Client: My target is the putative peptidase S16 lon domain protein from Phycicoccus: MPVIPLFPLGTLLVPGQALPLRLFEDRYLALHDDLMARPEDQRSVGIVLIQGGSEVGDGNAGRLAPVGTEGVLQRSEEADFHGSRVVMWELLGHRRFRLDGMPSAGPTAYLTAEVGWLADDDRAPFTHRRAAEAGLSVRDRQRILEAADPAARDALADELIRHEQWLQSQFGGRPIHQMPGGESLN

The starting minibinder is: FSRPESVEAFEQFMKEYLQIASAYVKKHFPGKGRLTKKERGEVRNALDVEFNQLIARVVAADQ

Predicted starting complex, target first:
Amino acid sequence: MPVIPLFPLGTLLVPGQALPLRLFEDRYLALHDDLMARPEDQRSVGIVLIQGGSEVGDGNAGRLAPVGTEGVLQRSEEADFHGSRVVMWELLGHRRFRLDGMPSAGPTAYLTAEVGWLADDDRAPFTHRRAAEAGLSVRDRQRILEAADPAARDALADELIRHEQWLQSQFGGRPIHQMPGGESLN
Amino acid sequence: FSRPESVEAFEQFMKEYLQIASAYVKKHFPGKGRLTKKERGEVRNALDVEFNQLIARVVAADQ
């Protein structure tokens, strides 16, 4: 089982997606330095959605989604920002993975986990891009990412996109039932 | 993937973000030369919307 570094986020990465990230925290600056020490073709991290009602605490993984996406580092820039390092990454979503155990901060400052790679077909980037462009929530996009196979992925995406488009046609993307005068009772 | 325009766009993206972030620091932490870890986190969190707006512009430019 491969062991990869994890970068938990409040959003997801999908196959084919470019994702810029800001790295301010010491643990992720250390991850950056560790990746730069690797051959260029081995510079990747696992992006995994943080699931839960509220912010997960520092260093405490909380509940992580069971499926994430490998982000391959495309480029990075580093600057001094008011006396501290700031690094910015551009990641490109590659293959999906399933967490195969409890993430740990073992000998590193950042989380790592054993993962199993998940196969996709050539249409995966297209399906995920459609879902994002339709304005689906992070939760619904994560459900599509977790789909068992390409047929289930595409069927779920179609269902969720049609529902979202229907809502937008009825309500313009706003909660029409929450009228501004409701509280004041004209 | 890495075209000259893409490389320059990413460098410009970082410069624009850091300009926005510096203006925020100047307003909310005036006269401070070095930010603490907590303050850097506060800047990051306060500017999530601006960062995401810049991401959207970079993605559009790369298409």
């Amino acid at each position: 089982m491969p062991v990869i570094p994890l970068f938990p986020l409040g959003t997801l990465l999908v196959p084919g997606q470019a994702l810029p990230l800001r790295l301010f925290e010491d643990r992720y600056l250390a991850l950056h330095d560790d990746l730069m020490a690797r051959p260029e073709d081995q510079r990747s991290v696992g992006i995994v959605l943080i699931q839960g009602g509220s912010e997960v605490g520092d260093g405490n993984a909380g509940r992580l989604a069971p499926v994430g996406t490998e982000g391959v580092l495309q480029r990075s820039e580093e600057a001094d920002f008011h006396g501290s390092r700031v690094v910015m990454w551009e990641l490109l979503g590659h293959r999906r993975f399933r967490l195969d155990g409890m993430p740990s901060a073992g000998p590193t400052a950042y989380l790592t986990a054993e993962v199993g790679w998940l196969a996709d077909d050539d249409r995966a980037p297209f399906t995920h891009r459609r879902a994002a462009e339709a304005g689906l929530s992070v939760r619904d996009r994560q459900r599509i990412l977790e789909a068992a196979d390409p047929a289930a992925r595409d069927a779920l995406a179609d269902e969720l996109i049609r529902h979202e488009q229907w809502l937008q046609s009825q309500f313009g993307g706003r909660p029409i039932h929450q009228m501004p005068g409701g509280e004041s009772l004209n | 993937f890495s075209r000259p325009e893409s490389v320059e766009a990413f460098e410009q993206f970082m410069k624009e973000y850091l300009q926005i972030a510096s203006a925020y620091v100047k307003k909310h932490f005036p006269g401070k030369g070095r930010l603490t870890k907590k303050e850097r986190g506060e800047v990051r969190n306060a500017l999530d919307v601006e960062f995401n707006q810049l991401i959207a512009r970079v993605v559009a430019a790369d298409q």

How does it sit?

Consultant: All structures and binding outcomes here are computed, not measured. Two binder helices lie across the target's strands. On helix 1, F10, F13, M14 and Y17 gather around target M88, while L18, A21 and V25 meet target F81. Helix 2 covers target P20, R22 and F24.

Client: What does F51->R do?

Consultant: Binder F51, in helix 2, rests on target P20, L21, R22 and M88. The mutant ranks far worse, with no reliable pose. The change probably forces a charge into a largely nonpolar patch, beside the target's positive R22.

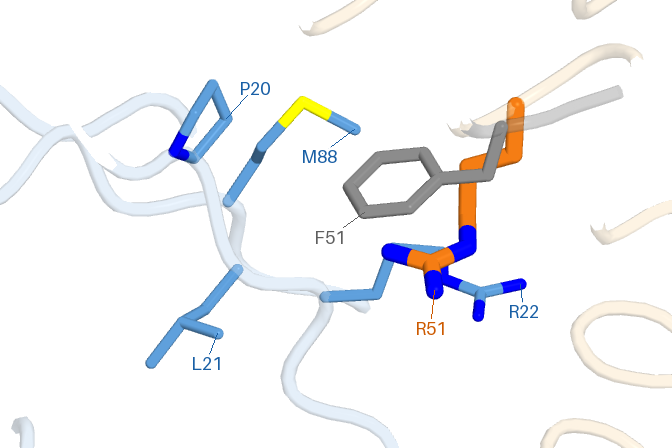
F51->R overlaid on the parent's pose near target P20, R22 and M88, with the old side chain gray, the new orange and target residues blue. Throughout, dashed lines are the polar contacts of just the one model drawn; the text follows the consensus of the predictions, so the two can differ.

Client: And R40->V?

Consultant: Binder R40, in helix 2, touches target F24 and hydrogen-bonds to target S84. The change is predicted to be beneficial, and this mutant becomes the parent. Valine sits against target F24 and F81, suggesting that a compact nonpolar group suits these rings better than a long charged one.

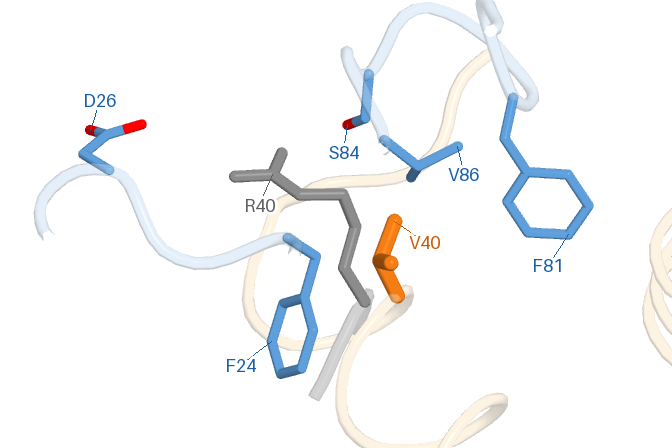
R40->V beside target F24, F81 and S84.

Client: What about F10->Y?

Consultant: Binder F10, in helix 1, lies across two target strands, at R75 to E77 and M88 to E90. The change is predicted to be strongly deleterious, leaving the binder's placement uncertain. Tyrosine adds only a hydroxyl, which may find neither room nor a partner there.

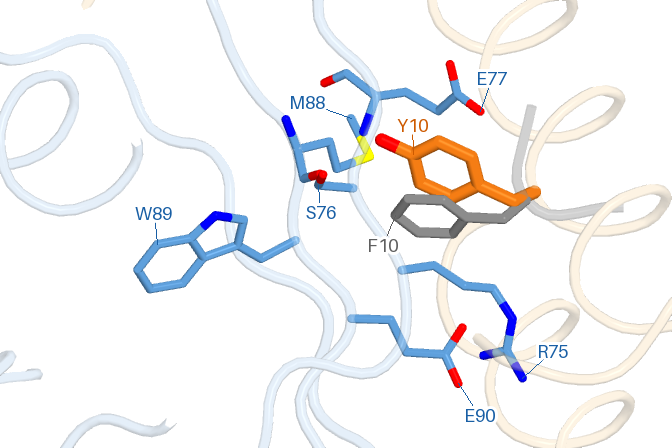
F10->Y overlaid on the parent's pose near target R75, E77, M88 and E90.

Client: How about S2->D with R34->L?

Consultant: Both are binder loop residues: S2 hydrogen-bonds to the backbone of target Q74, and R34 touches target G83. The pair ranks far worse and yields no dependable pose. Losing either contact could matter, but the effects cannot be separated.

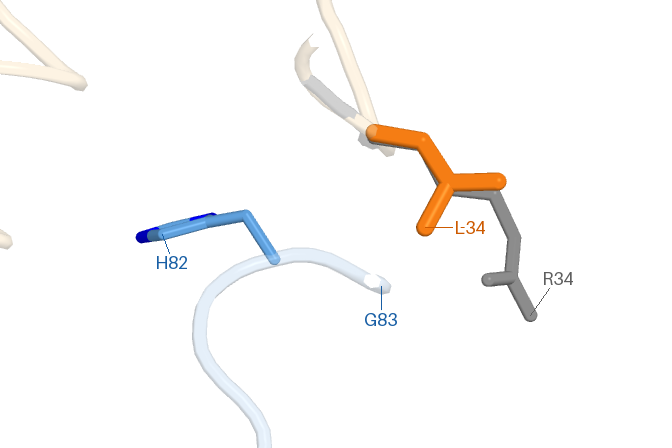
R34->L overlaid on the parent's pose near target H82 and G83.

Client: What happens with L35->K?

Consultant: Binder L35, in the loop between the helices, leans on target H82, and its backbone hydrogen-bonds to target H82 and S84. This mutant ranks worse. Lysine keeps the H82 contacts but loses the bond to S84, so leucine may position the loop better.

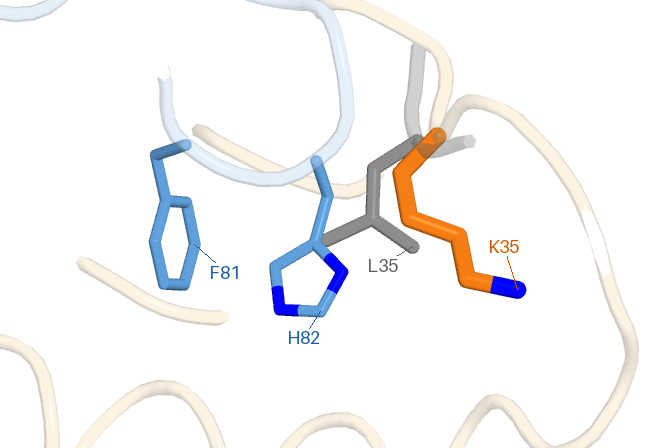
L35->K beside target F81 and H82.

Client: And V40->I with D62->Y?

Consultant: In binder helix 2, V40 contacts target F24 and F81, while D62 has no lasting partner on the target. Together the changes are predicted to be strongly deleterious, and no clear pose emerges. Isoleucine might crowd the rings, though the tyrosine could equally be responsible.

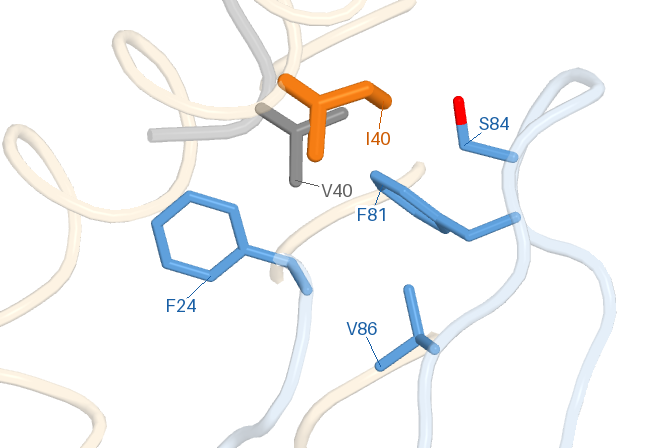
V40->I among target F24, F81, S84 and V86.

Client: How does L18->V fare?

Consultant: Binder L18 reaches from helix 1 to target F81. The mutant ranks far worse. Valine only grazes that ring, and binder S6 loses contact with target R75. The shorter side chain probably lacks the reach, and valine is also less suited to helices.

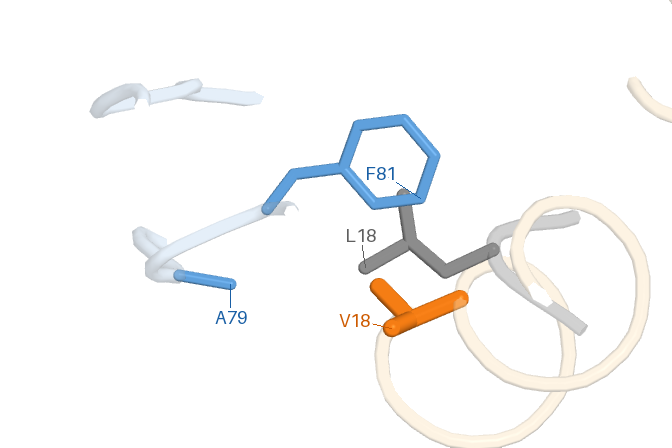
L18->V beside target A79 and F81.

Client: What about K37->M?

Consultant: Binder K37, in helix 2, forms a salt bridge with target D26 and hydrogen-bonds to the backbone of target F24. The predicted effect is strongly deleterious, with no trustworthy pose. Methionine has a similar length but no charged amino group, which likely costs both interactions.

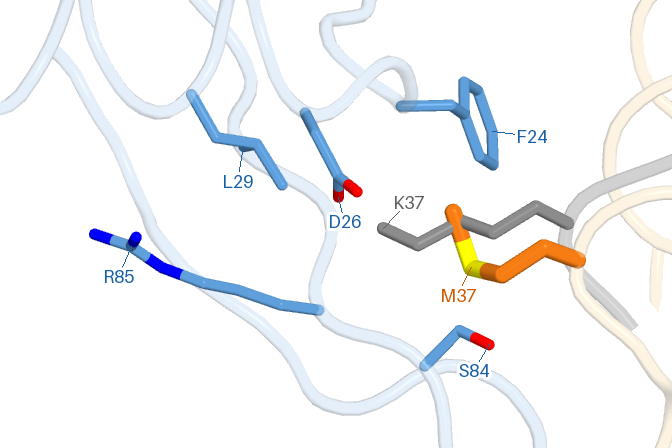
K37->M near target F24 and D26.

Client: And D48->T with D62->E?

Consultant: Binder D48, in helix 2, makes a salt bridge with target R22, while binder D62 has no stable contact. The pair ranks worse. Threonine keeps a hydrogen bond to R22. Binder E62 touches target A18 and forms a salt bridge with target R75, but also lies against the target's negative E90. Binder S6 and V7 lose target R75. The lost bridge or the new repulsion may outweigh the gains.

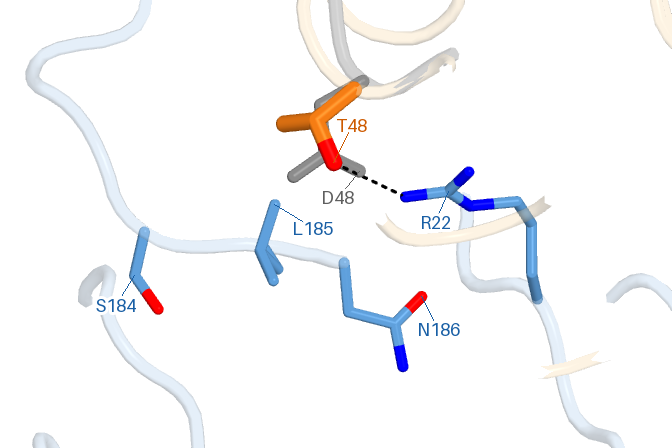
D48->T near target R22, S184 and L185.

Client: What does F51->P do?

Consultant: In the parent, binder F51 covers target P20, R22 and M88. This mutant ranks far worse and cannot be placed reliably. Proline probably disturbs helix 2, and like arginine here, it removes the ring that fills this patch.

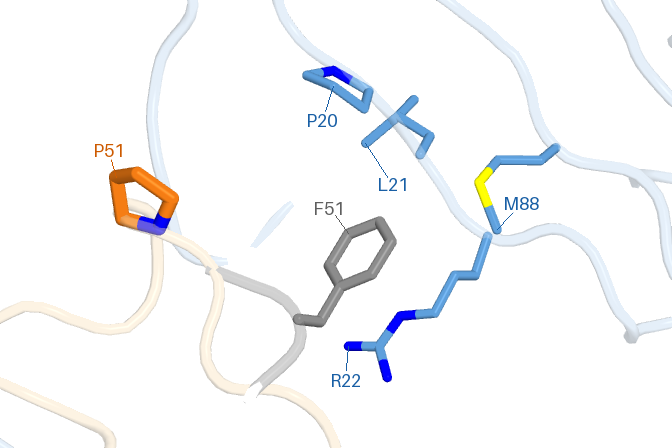
F51->P overlaid on the parent's pose near target P20, R22 and M88.

Client: How about K37->F with I55->L?

Consultant: Binder K37 holds target D26 and the F24 backbone, while binder I55, further along helix 2, touches target P20. The combination is predicted to be strongly deleterious, with no settled pose. Losing the lysine's polar contacts would fit the methionine result, although I55->L may contribute.

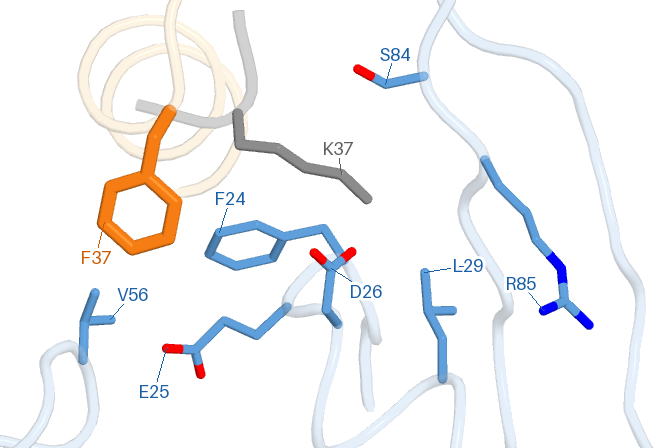
K37->F overlaid on the parent's pose near target F24, D26 and L29.

Client: And E5->L with V7->R?

Consultant: Binder E5, in the opening loop, has no persistent target contact, and binder V7, in helix 1, touches target R75. This mutant ranks far better and becomes the parent. Binder L5 rests on target E90, and its backbone hydrogen-bonds to target R75 and E90. Binder P4 gains target Q74 and L92, while binder S6 loses R75. Removing a negative charge near E90 may let the loop settle. Binder R7 sits near the like-charged R75, which suggests no obvious benefit, but neither change can be credited alone.

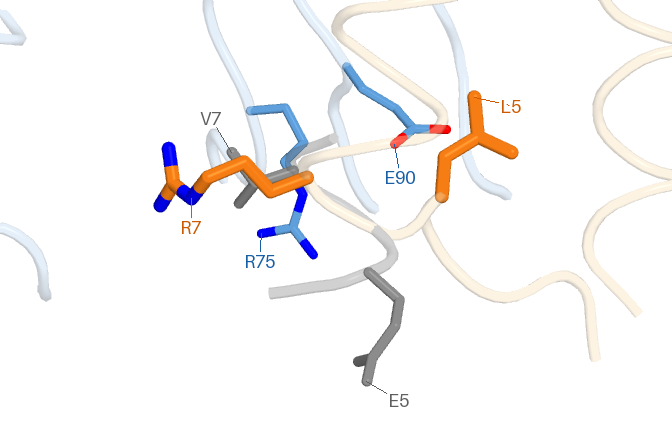
E5->L and V7->R beside target R75 and E90.

Client: What happens with R44->F?

Consultant: Binder R44, in helix 2, touches target R22, F24 and N186. Its backbone hydrogen-bonds to R22, and their positive charges lie close. The change is predicted to be beneficial and is carried forward. Phenylalanine keeps the backbone bond and contacts target R22, F24, F81 and V86. It probably relieves repulsion while filling a nonpolar patch.

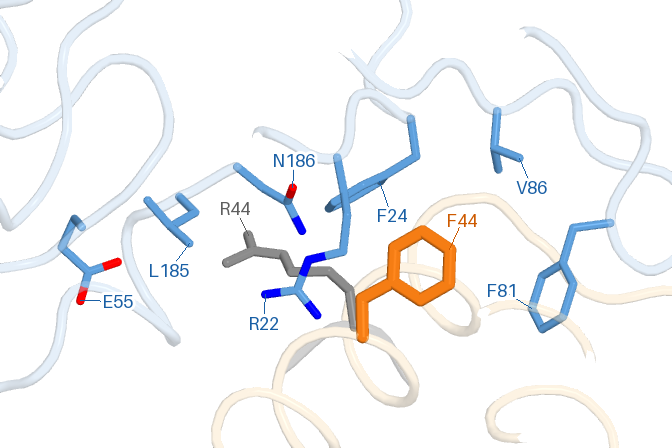
R44->F among target R22, F24, F81 and V86.

Client: And F44->W?

Consultant: Binder F44 has those four target neighbors and the backbone bond. The change is predicted to be neutral, so the parent stays. Tryptophan keeps the same partners, suggesting that either aromatic group serves and extra size adds little.

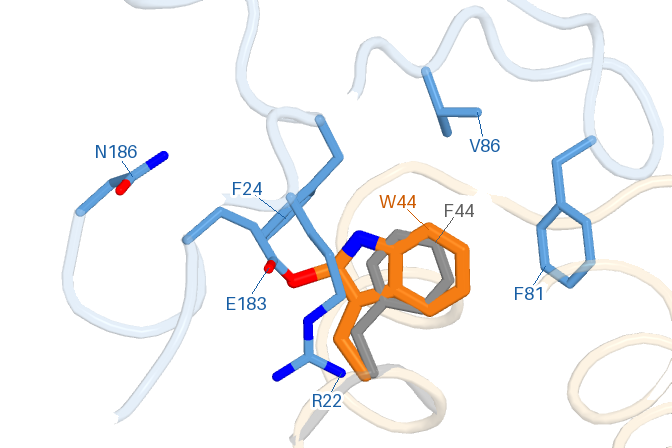
F44->W among target R22, F24, F81 and V86.

Client: What about F1->M?

Consultant: Binder F1, at the tip of the opening loop, touches target V14, G16, Q17, H128, R129 and A132. The mutant ranks about the same, and the parent is kept. Methionine moves to target P125 and F126, while binder S2 gains target Q17 and A18. This end may have several comparable resting places.

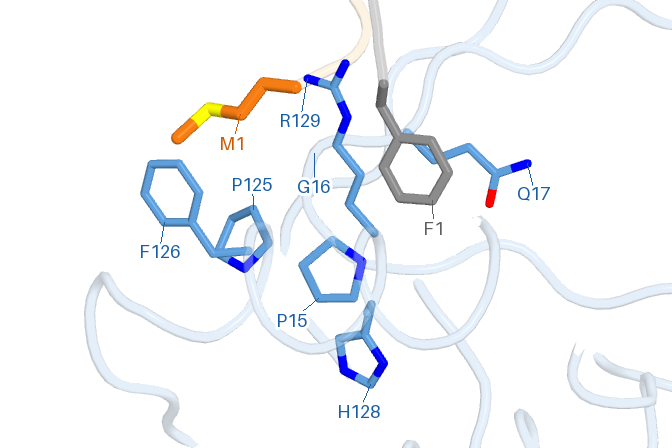
F1->M near target Q17, P125, F126 and H128.

Client: Which design ranks best overall?

Consultant: The one carrying E5->L, V7->R, R40->V and R44->F, which ranks far better than the start and has a confidently predicted interface: FSRPLSREAFEQFMKEYLQIASAYVKKHFPGKGRLTKKEVGEVFNALDVEFNQLIARVVAADQ

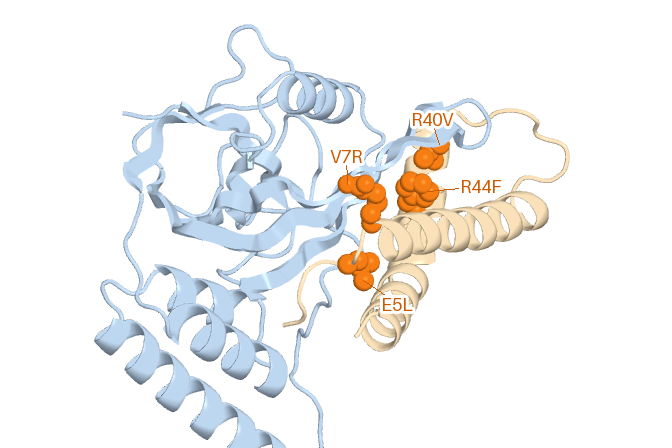
The final complex, with the target pale blue, the binder pale orange and side chains that differ from the start as orange spheres.

Client: So what does this target want from a binder?

Consultant: The predictions favor closely fitted nonpolar side chains over its strands. Binder F10 and F51 flank target M88, and binder L18 reaches target F81. Against target F24 and F81, they favor valine at binder position 40 and phenylalanine or tryptophan at 44.

Around that core, they favor complementary charges: binder K37 with target D26 and, less certainly, binder D48 with target R22. The binder's loops add backbone hydrogen bonds through L35 and L5, with L5 supported only in combination with R7. Binder position 1 accepts phenylalanine or methionine.

In the binder, the predictions argue against arginine at 40, 44 or 51, proline at 51, tyrosine at 10, valine at 18, lysine at 35, and removing the charge at 37.